User: The target is the MPN domain of Ralstonia pickettii UPF0758 protein Rpic_2712: TFESAQSVKDFLRLTLGHRPHEVFACFFLDVRHRLIAWEELFRGTLTEARVYPREIAKRALHHNAAAVILAHNHPTGNTEPSESDVILTRELCRALAMLDVIVLDHMIVGRNHVYGFLEHGKM
The starting binder is this nanobody: QVQLVESGGGLVQAGGSLRLSCAASGSTLSNYAMGWYRQAPGKQRELVAAILFGELKYYADSVKGRFTLSRDNAKNTVYLQMNSLKPEDTAVYYCNVESAGSYWGQGTQVTVSS

Backbone model:
């Protein structure tokens, strides 16, 4: 089953860790935190990726999701969250909470490493 | 260490089909994320399809409905069934496995003639 933290990280390294551009993706989860869907939501060119809370909300409602895990990669390999990443994560948490959708974590993906906001106290 | 054996590439007419296989073997077998990337000449590498435990599947928009990824867990093998092939599917296809490390096959050429 897709229920372990390591399985999530393995999948993220496979799907995001070798991409030459930024990709923002979401896992959509039910009330028991089982996976409903995984979607790439935004793709950037070089340094520009735009993530709009309303677009994530639309997909969460489409899937009738109770929770999400956010993920994106840094093609440079640096998994340290930027100030923009932290601000965006907070905005998404607030926006989705108004729809009873909980952001469980945000993962930043490099080639051999995945940084989790939750385990590093950034959420 | 994981070793990957790829097969199934070749030349095919547009509208035809091919089935790619990637078998993973190694000294430590665990649940793997497996999938395929492709790279055409002069283009950036792109993710084609991915699978974890046979349950979670991803397909690039360009291949949805035409390609089917499946996994035989007993054999640690992933299959990419490619139907309704188009010239733009022409590329080297690379198997990728993520586990304790990142592992790649040597690539197999798929050429779709018009």
């Amino acid at each position: 089953t897709f229920e372990s933290a390591q399985s999530v990280k393995d999948f993220l390294r496979l799907t995001l860790g070798h991409r030459p551009h930024e990709v923002f993706a979401c896992f959509f989860l039910d009330v028991r935190h089982r996976l409903i869907a995984w979607e790439e939501l935004f793709r950037g060119t070089l340094t520009e990726a735009r993530v709009y809370p309303r677009e994530i909300a639309k997909r969460a409602l489409h899937h009738n999701a109770a929770a999400v895990i956010l993920a994106h990669n840094h093609p440079t390999g640096n998994t340290e969250p930027s100030e923009s990443d932290v601000i965006l994560t907070r905005e998404l948490c607030r926006a989705l909470a108004m729809l009873d959708v909980i952001v469980l974590d945000h993962m930043i993906v490099g080639r051999n490493h995945v940084y989790g906001f939750l385990e590093h106290g950034k959420m | 260490q994981v070793q990957l054996v790829e097969s199934g590439g070749g030349l095919v007419q547009a509208g035809g089909s091919l089935r790619l296989s990637c078998a993973a073997s190694g000294s430590t077998l665990s649940n793997y994320a497996m999938g395929w990337y492709r790279q055409a000449p002069g283009k950036q590498r792109e993710l084609v399809a991915a699978i974890l435990f046979g349950e979670l599947k991803y397909y690039a928009d360009s291949v949805k409905g035409r390609f089917t990824l499946s996994r035989d867990n007993a054999k640690n093998t992933v299959y990419l069934q490619m139907n309704s092939l188009k010239p733009e599917d022409t590329a080297v296809y690379y198997c990728n496995v993520e586990s304790a490390g990142s592992y790649w096959g040597q690539g197999t050429q798929v050429t779709v003639s018009s």
Where do they meet?

Model: Binder Ala33, Leu52 and Glu98 face a target helix bearing Asp10, Phe11, Arg13 and Leu14, while binder Leu56 and Tyr58 reach a strand around target Trp38. Numbering is sequential along each chain, not an antibody scheme. All structures and outcomes here are predictions, not measurements.

User: Could A33G, A50I, Y58F and V97I boost predicted binding?

Model: No, they likely reduce it sharply. No reliable pose emerges to show why, though glycine lacks the methyl that Ala33 sets against the target helix, and phenylalanine cannot make Tyr58's hydrogen bond to target Glu40.

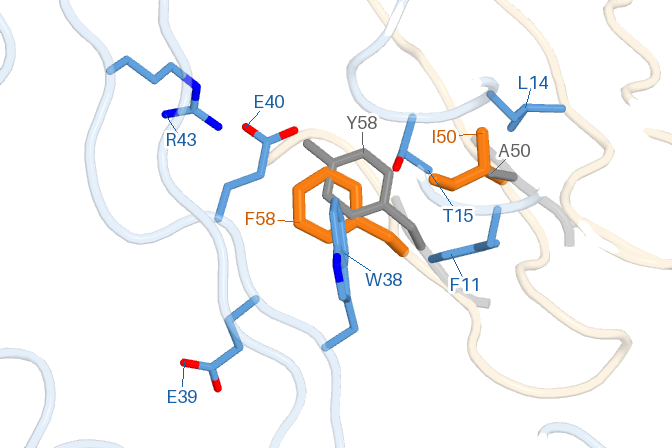
Y58F and A50I on the earlier pose near target Phe11 and Glu40, with old side chains gray, new ones orange and target residues blue. Throughout, dashed lines are the polar contacts of just the one model drawn; the description keeps to bonds found in a majority of the models.

User: Evaluate the effect of F53Q and N96L on modelled affinity.

Model: Predicted affinity increases greatly, making this the best design so far. In CDR3, Leu96 rests against target Leu14, which asparagine only grazed. In CDR2, Gln53 gives up contact with target Ser7. The leucine pairing plausibly helps, but neither mutation is tested alone.

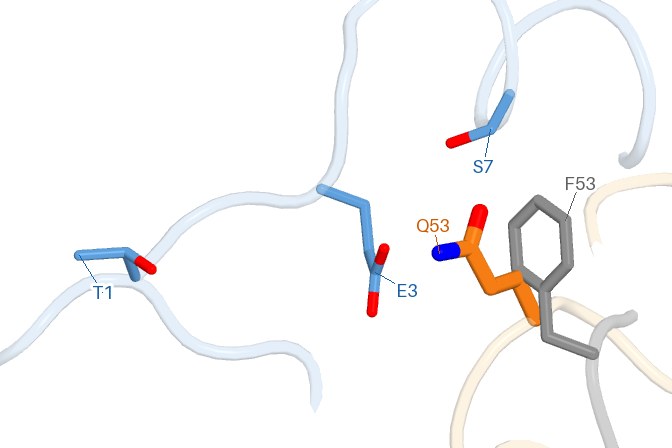
F53Q near target Thr1, Glu3 and Ser7.

User: Would adding L52W, Q53K, Y58M and E98V make that design's predicted binding weaker or stronger?

Model: Much weaker, most likely. Trp52 hydrogen-bonds to the target's Ser7 backbone and Lys53 pairs with its Glu3. However, Val98 loses the salt bridge to target Arg13 and hydrogen bond to His18, and Met58 loses the bond to target Glu40. These losses may outweigh the gains.

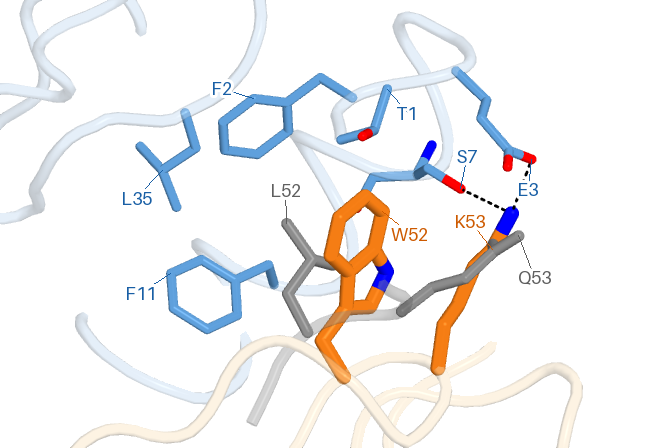
L52W and Q53K near target Glu3, Ser7 and Phe11.

User: What do L96N, E98Q, S99I and G101R do to binding?

Model: They are predicted to weaken it severely, leaving the pose uncertain. Possibly, removing Glu98's charge and adding arginine to CDR3 suits target Arg13 poorly, while Asn96 offers target Leu14 less hydrophobic surface.

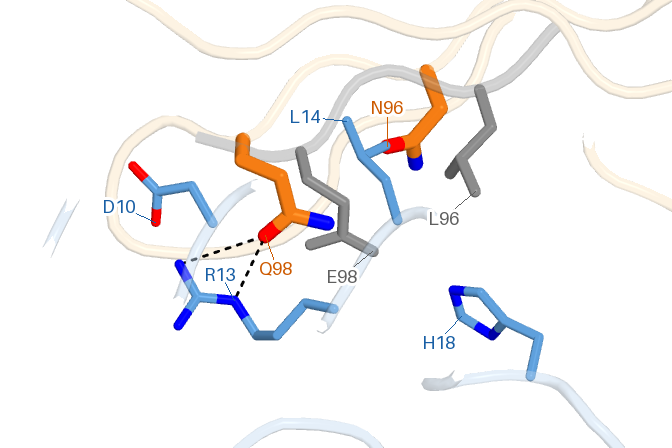
E98Q and L96N near target Arg13, Leu14 and His18.

User: Could A33M, I51V, L52G and S99T improve computed binding?

Model: No, a large drop is likely. Met33 extends to target Ser7, Val51 makes little contact, and Thr99 keeps the backbone bond to target Arg13. Gly52 removes a side chain lying against target Ser7 and Phe11, perhaps leaving a cavity.

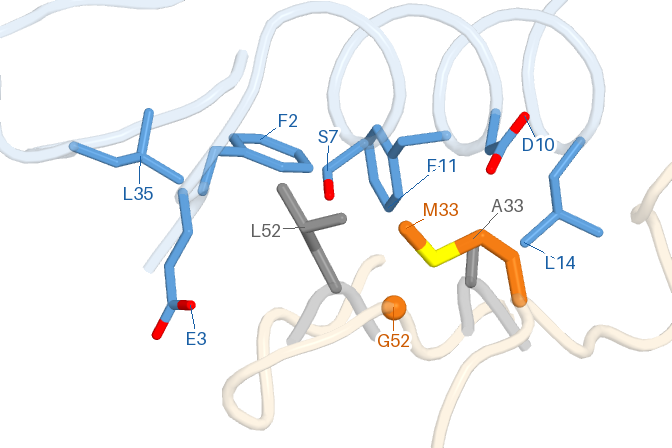
A33M and L52G near target Ser7, Phe11 and Leu14.

User: Evaluate N31D with M34V.

Model: Computed affinity decreases. Neither CDR1 position engages the target much, before or after. Binder Leu56 loses target Phe27 amid other small rearrangements, but the contacts offer no clear explanation.

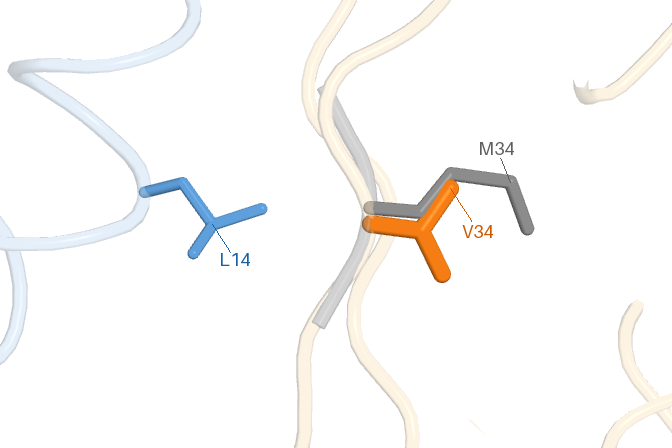
M34V near target Leu14.

User: Would predicted binding be weaker or stronger with L52V, L56I, S99D and S102M?

Model: Far weaker, most likely. In the best design so far, both CDR2 leucines lie against target Phe11, but without a dependable pose for the variant, the responsible mutation is unclear.

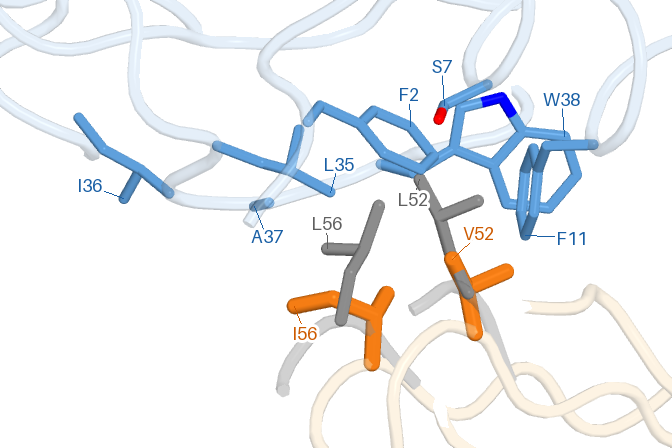
L56I and L52V near target Phe11 and Trp38.

User: What do L52F and E98I do?

Model: They greatly weaken predicted binding. Phe52 keeps leucine's contacts and adds target Phe2. Ile98 still lies against the target helix but cannot form the salt bridge to its Arg13 or the hydrogen bond to target His18, a plausible cost.

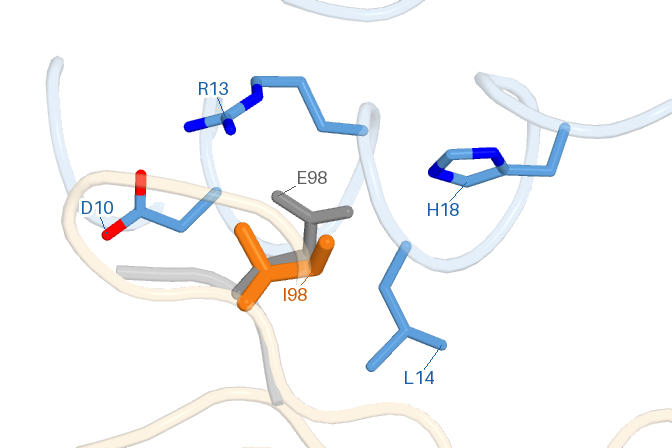
E98I near target Asp10, Arg13 and His18.

User: Could Q53G, E55V, L56I and Y58S boost modelled binding?

Model: Yes, they likely do, and all four CDR2 mutations carry forward. Gly53 stays peripheral, Val55 gains target Ile36, and Ile56 trades target Phe27 for Leu35 and Ile36. Ser58 loses the bond to target Glu40, while binder Asp61 gains a salt bridge to target Arg43. Broader hydrophobic coverage and that charge pair may explain the gain.

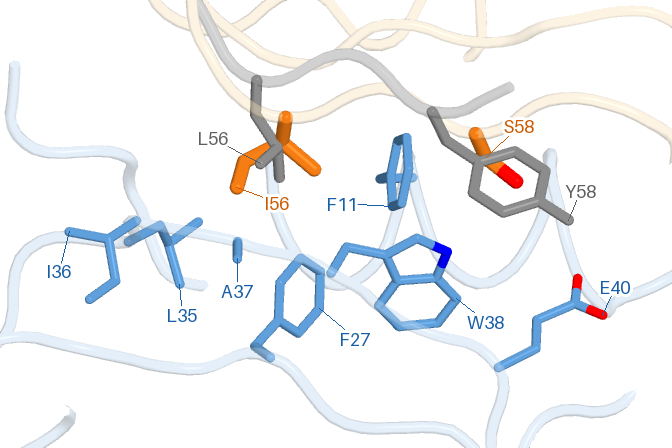
L56I and Y58S near target Leu35, Ile36, Trp38 and Glu40.

User: Evaluate the effect of adding N31D and A33V.

Model: Modelled affinity increases, giving a new best design so far. Val33 meets target Asp10, Phe11 and Leu14 as alanine did, perhaps fitting the space better. Binder Leu52 gains target Val8 and Leu35, although binder Tyr37 loses its bond to the target's Leu14 backbone. Asp31 only skims the target and appeared in an earlier setback, so valine seems the likelier contributor, though neither is tested alone.

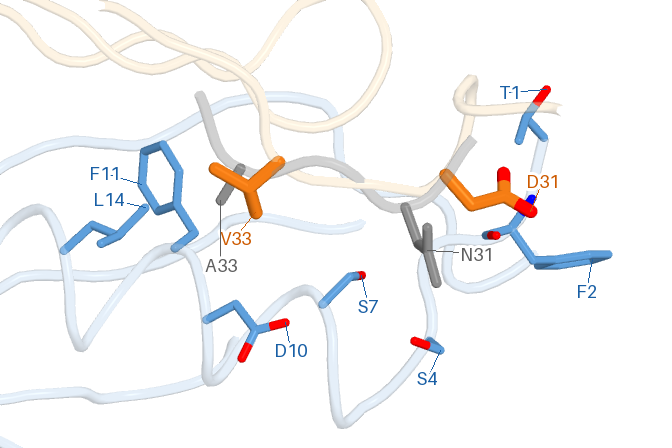
A33V and N31D near target Ser7, Asp10, Phe11 and Leu14.

User: Would S30N with E98W make predicted binding weaker than that, or stronger?

Model: Much weaker, most likely, and no trustworthy pose remains. Ser30 in CDR1 hardly reaches the target, whereas Glu98 pairs with target Arg13. Bulky, uncharged tryptophan cannot keep that salt bridge and may crowd the helix.

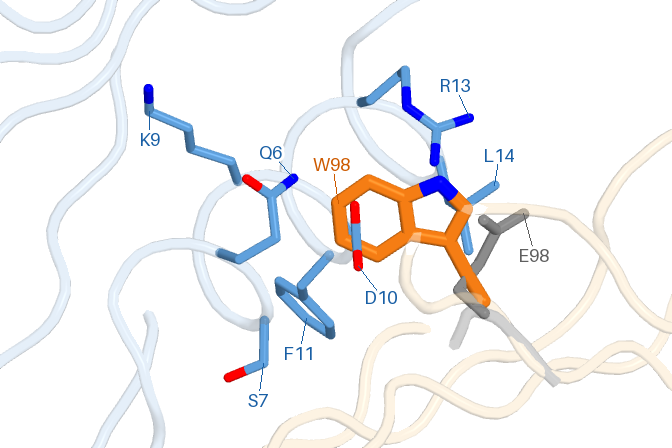
E98W on the earlier pose near target Asp10, Arg13 and Leu14.

User: What do V33A and G53F do to binding?

Model: They are expected to weaken it. Phe53 gains target Glu3, Ser7 and Leu35, but binder Leu52 loses target Val8 and Leu35, and Val55 loses target Ile36. The ring may displace its neighbours, while Ala33 keeps valine's partners but fills less space.

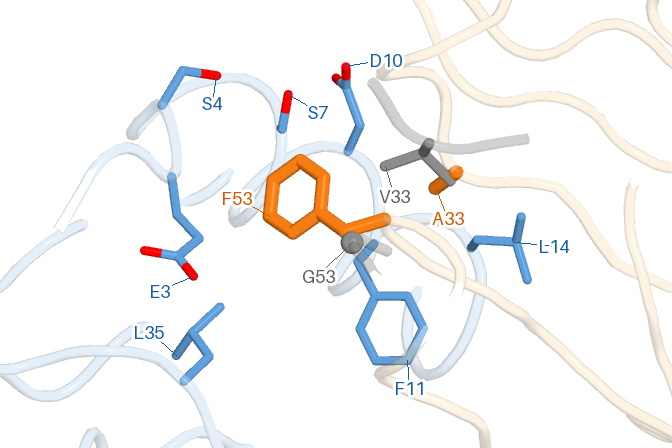
V33A and G53F near target Glu3, Ser7, Phe11 and Leu35.

User: Could A50N and I56Y boost predicted binding?

Model: No, they likely reduce it greatly. Asn50 and Tyr56 hydrogen-bond to the target backbone at Ser7 and Trp38 respectively, but the binder shifts, and its Val33 loses target Asp10 and Phe11. Larger, more polar side chains may not fit around target Phe11.

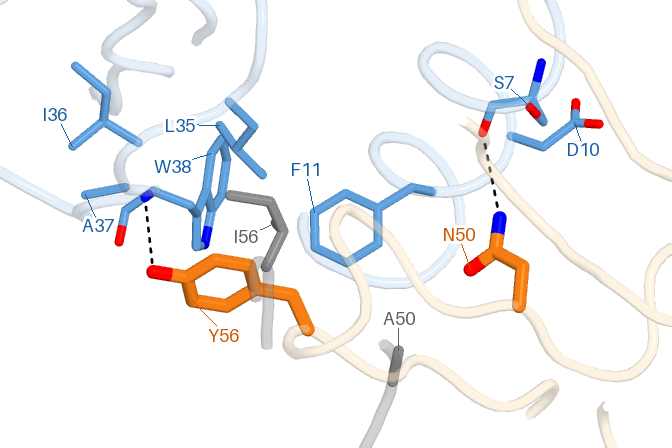
I56Y and A50N near target Ser7, Phe11 and Trp38.

User: Evaluate L52I with S58Y.

Model: Predicted affinity decreases sharply. Tyr58 touches target Phe11 and Thr15 just as serine does. Ile52 keeps target Ser7 and Phe11 but loses Glu3, Val8 and Leu35, suggesting that leucine's shape matters as well as its hydrophobicity.

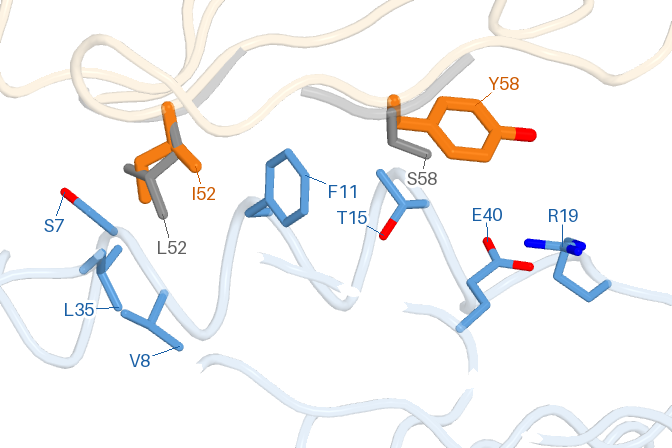
L52I and S58Y near target Val8, Phe11, Thr15 and Leu35.

User: Would D31N, V33A, S58Y and L96N make computed binding weaker or stronger?

Model: Weaker, most likely. All four restore starting residues. Asn31 stays marginal and Tyr58 keeps serine's contacts, but Ala33 loses target Leu14 and Asn96 only brushes it. Poorer burial of that leucine may explain the drop.

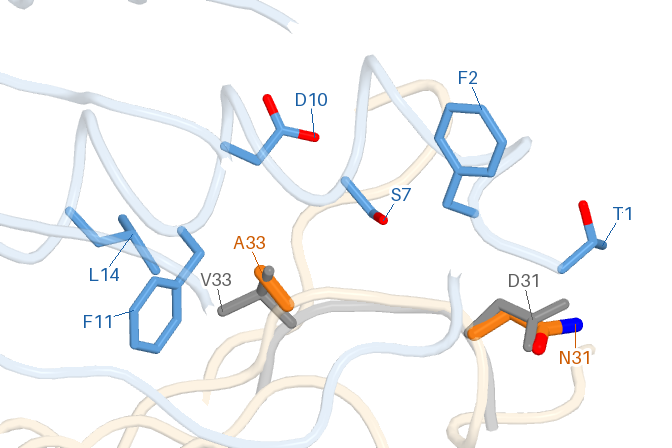
V33A and D31N near target Ser7, Asp10, Phe11 and Leu14.

User: What do V33G and A50G do?

Model: They severely weaken predicted binding. Both positions lose target Phe11, and the binder moves, with Gly33's backbone now hydrogen-bonding to target Glu3. The two small side chains probably help seat the binder on the helix.

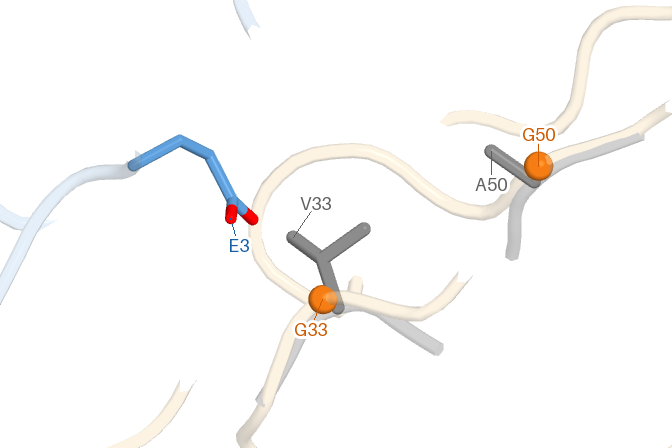
V33G and A50G near target Glu3, with the old binder laid onto the new pose.

User: Which design is best overall?

Model: The one carrying N31D, A33V, F53G, E55V, L56I, Y58S and N96L. Its predicted binding is far better than the starting nanobody's, with a confidently modelled interface.
Its sequence is: QVQLVESGGGLVQAGGSLRLSCAASGSTLSDYVMGWYRQAPGKQRELVAAILGGVIKSYADSVKGRFTLSRDNAKNTVYLQMNSLKPEDTAVYYCLVESAGSYWGQGTQVTVSS

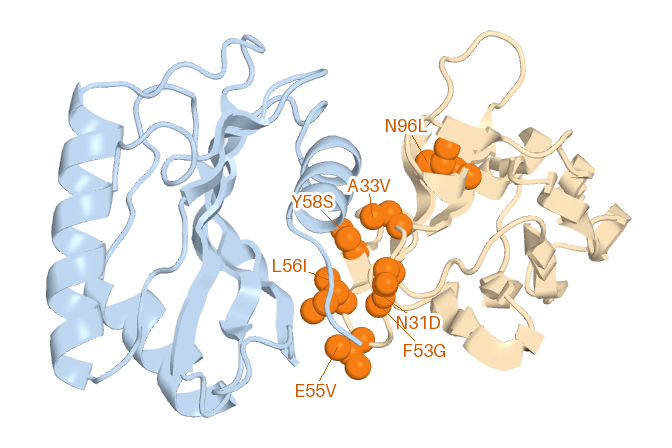
The final complex, target pale blue and binder pale orange, with side chains that differ from the start as orange spheres.

User: What does this target want from a binder?

Model: The predictions favor closely fitted aliphatic side chains around target Phe11 and Leu14: binder Val33, Ala50, Leu52 and Leu96. Binder Val55 and Ile56 extend that patch across target Leu35 to Trp38, and a small serine suffices at binder position 58. Two acidic residues add salt bridges, binder Glu98 to target Arg13 and binder Asp61 to target Arg43.

Because mutations come in groups, single-position lessons are inferences. Still, every design replacing binder Leu52 or Glu98 fares far worse. The predictions also disfavor glycine or long side chains at binder position 33, departures from alanine at 50, and extra hydrogen bonds gained at the cost of hydrophobic fit.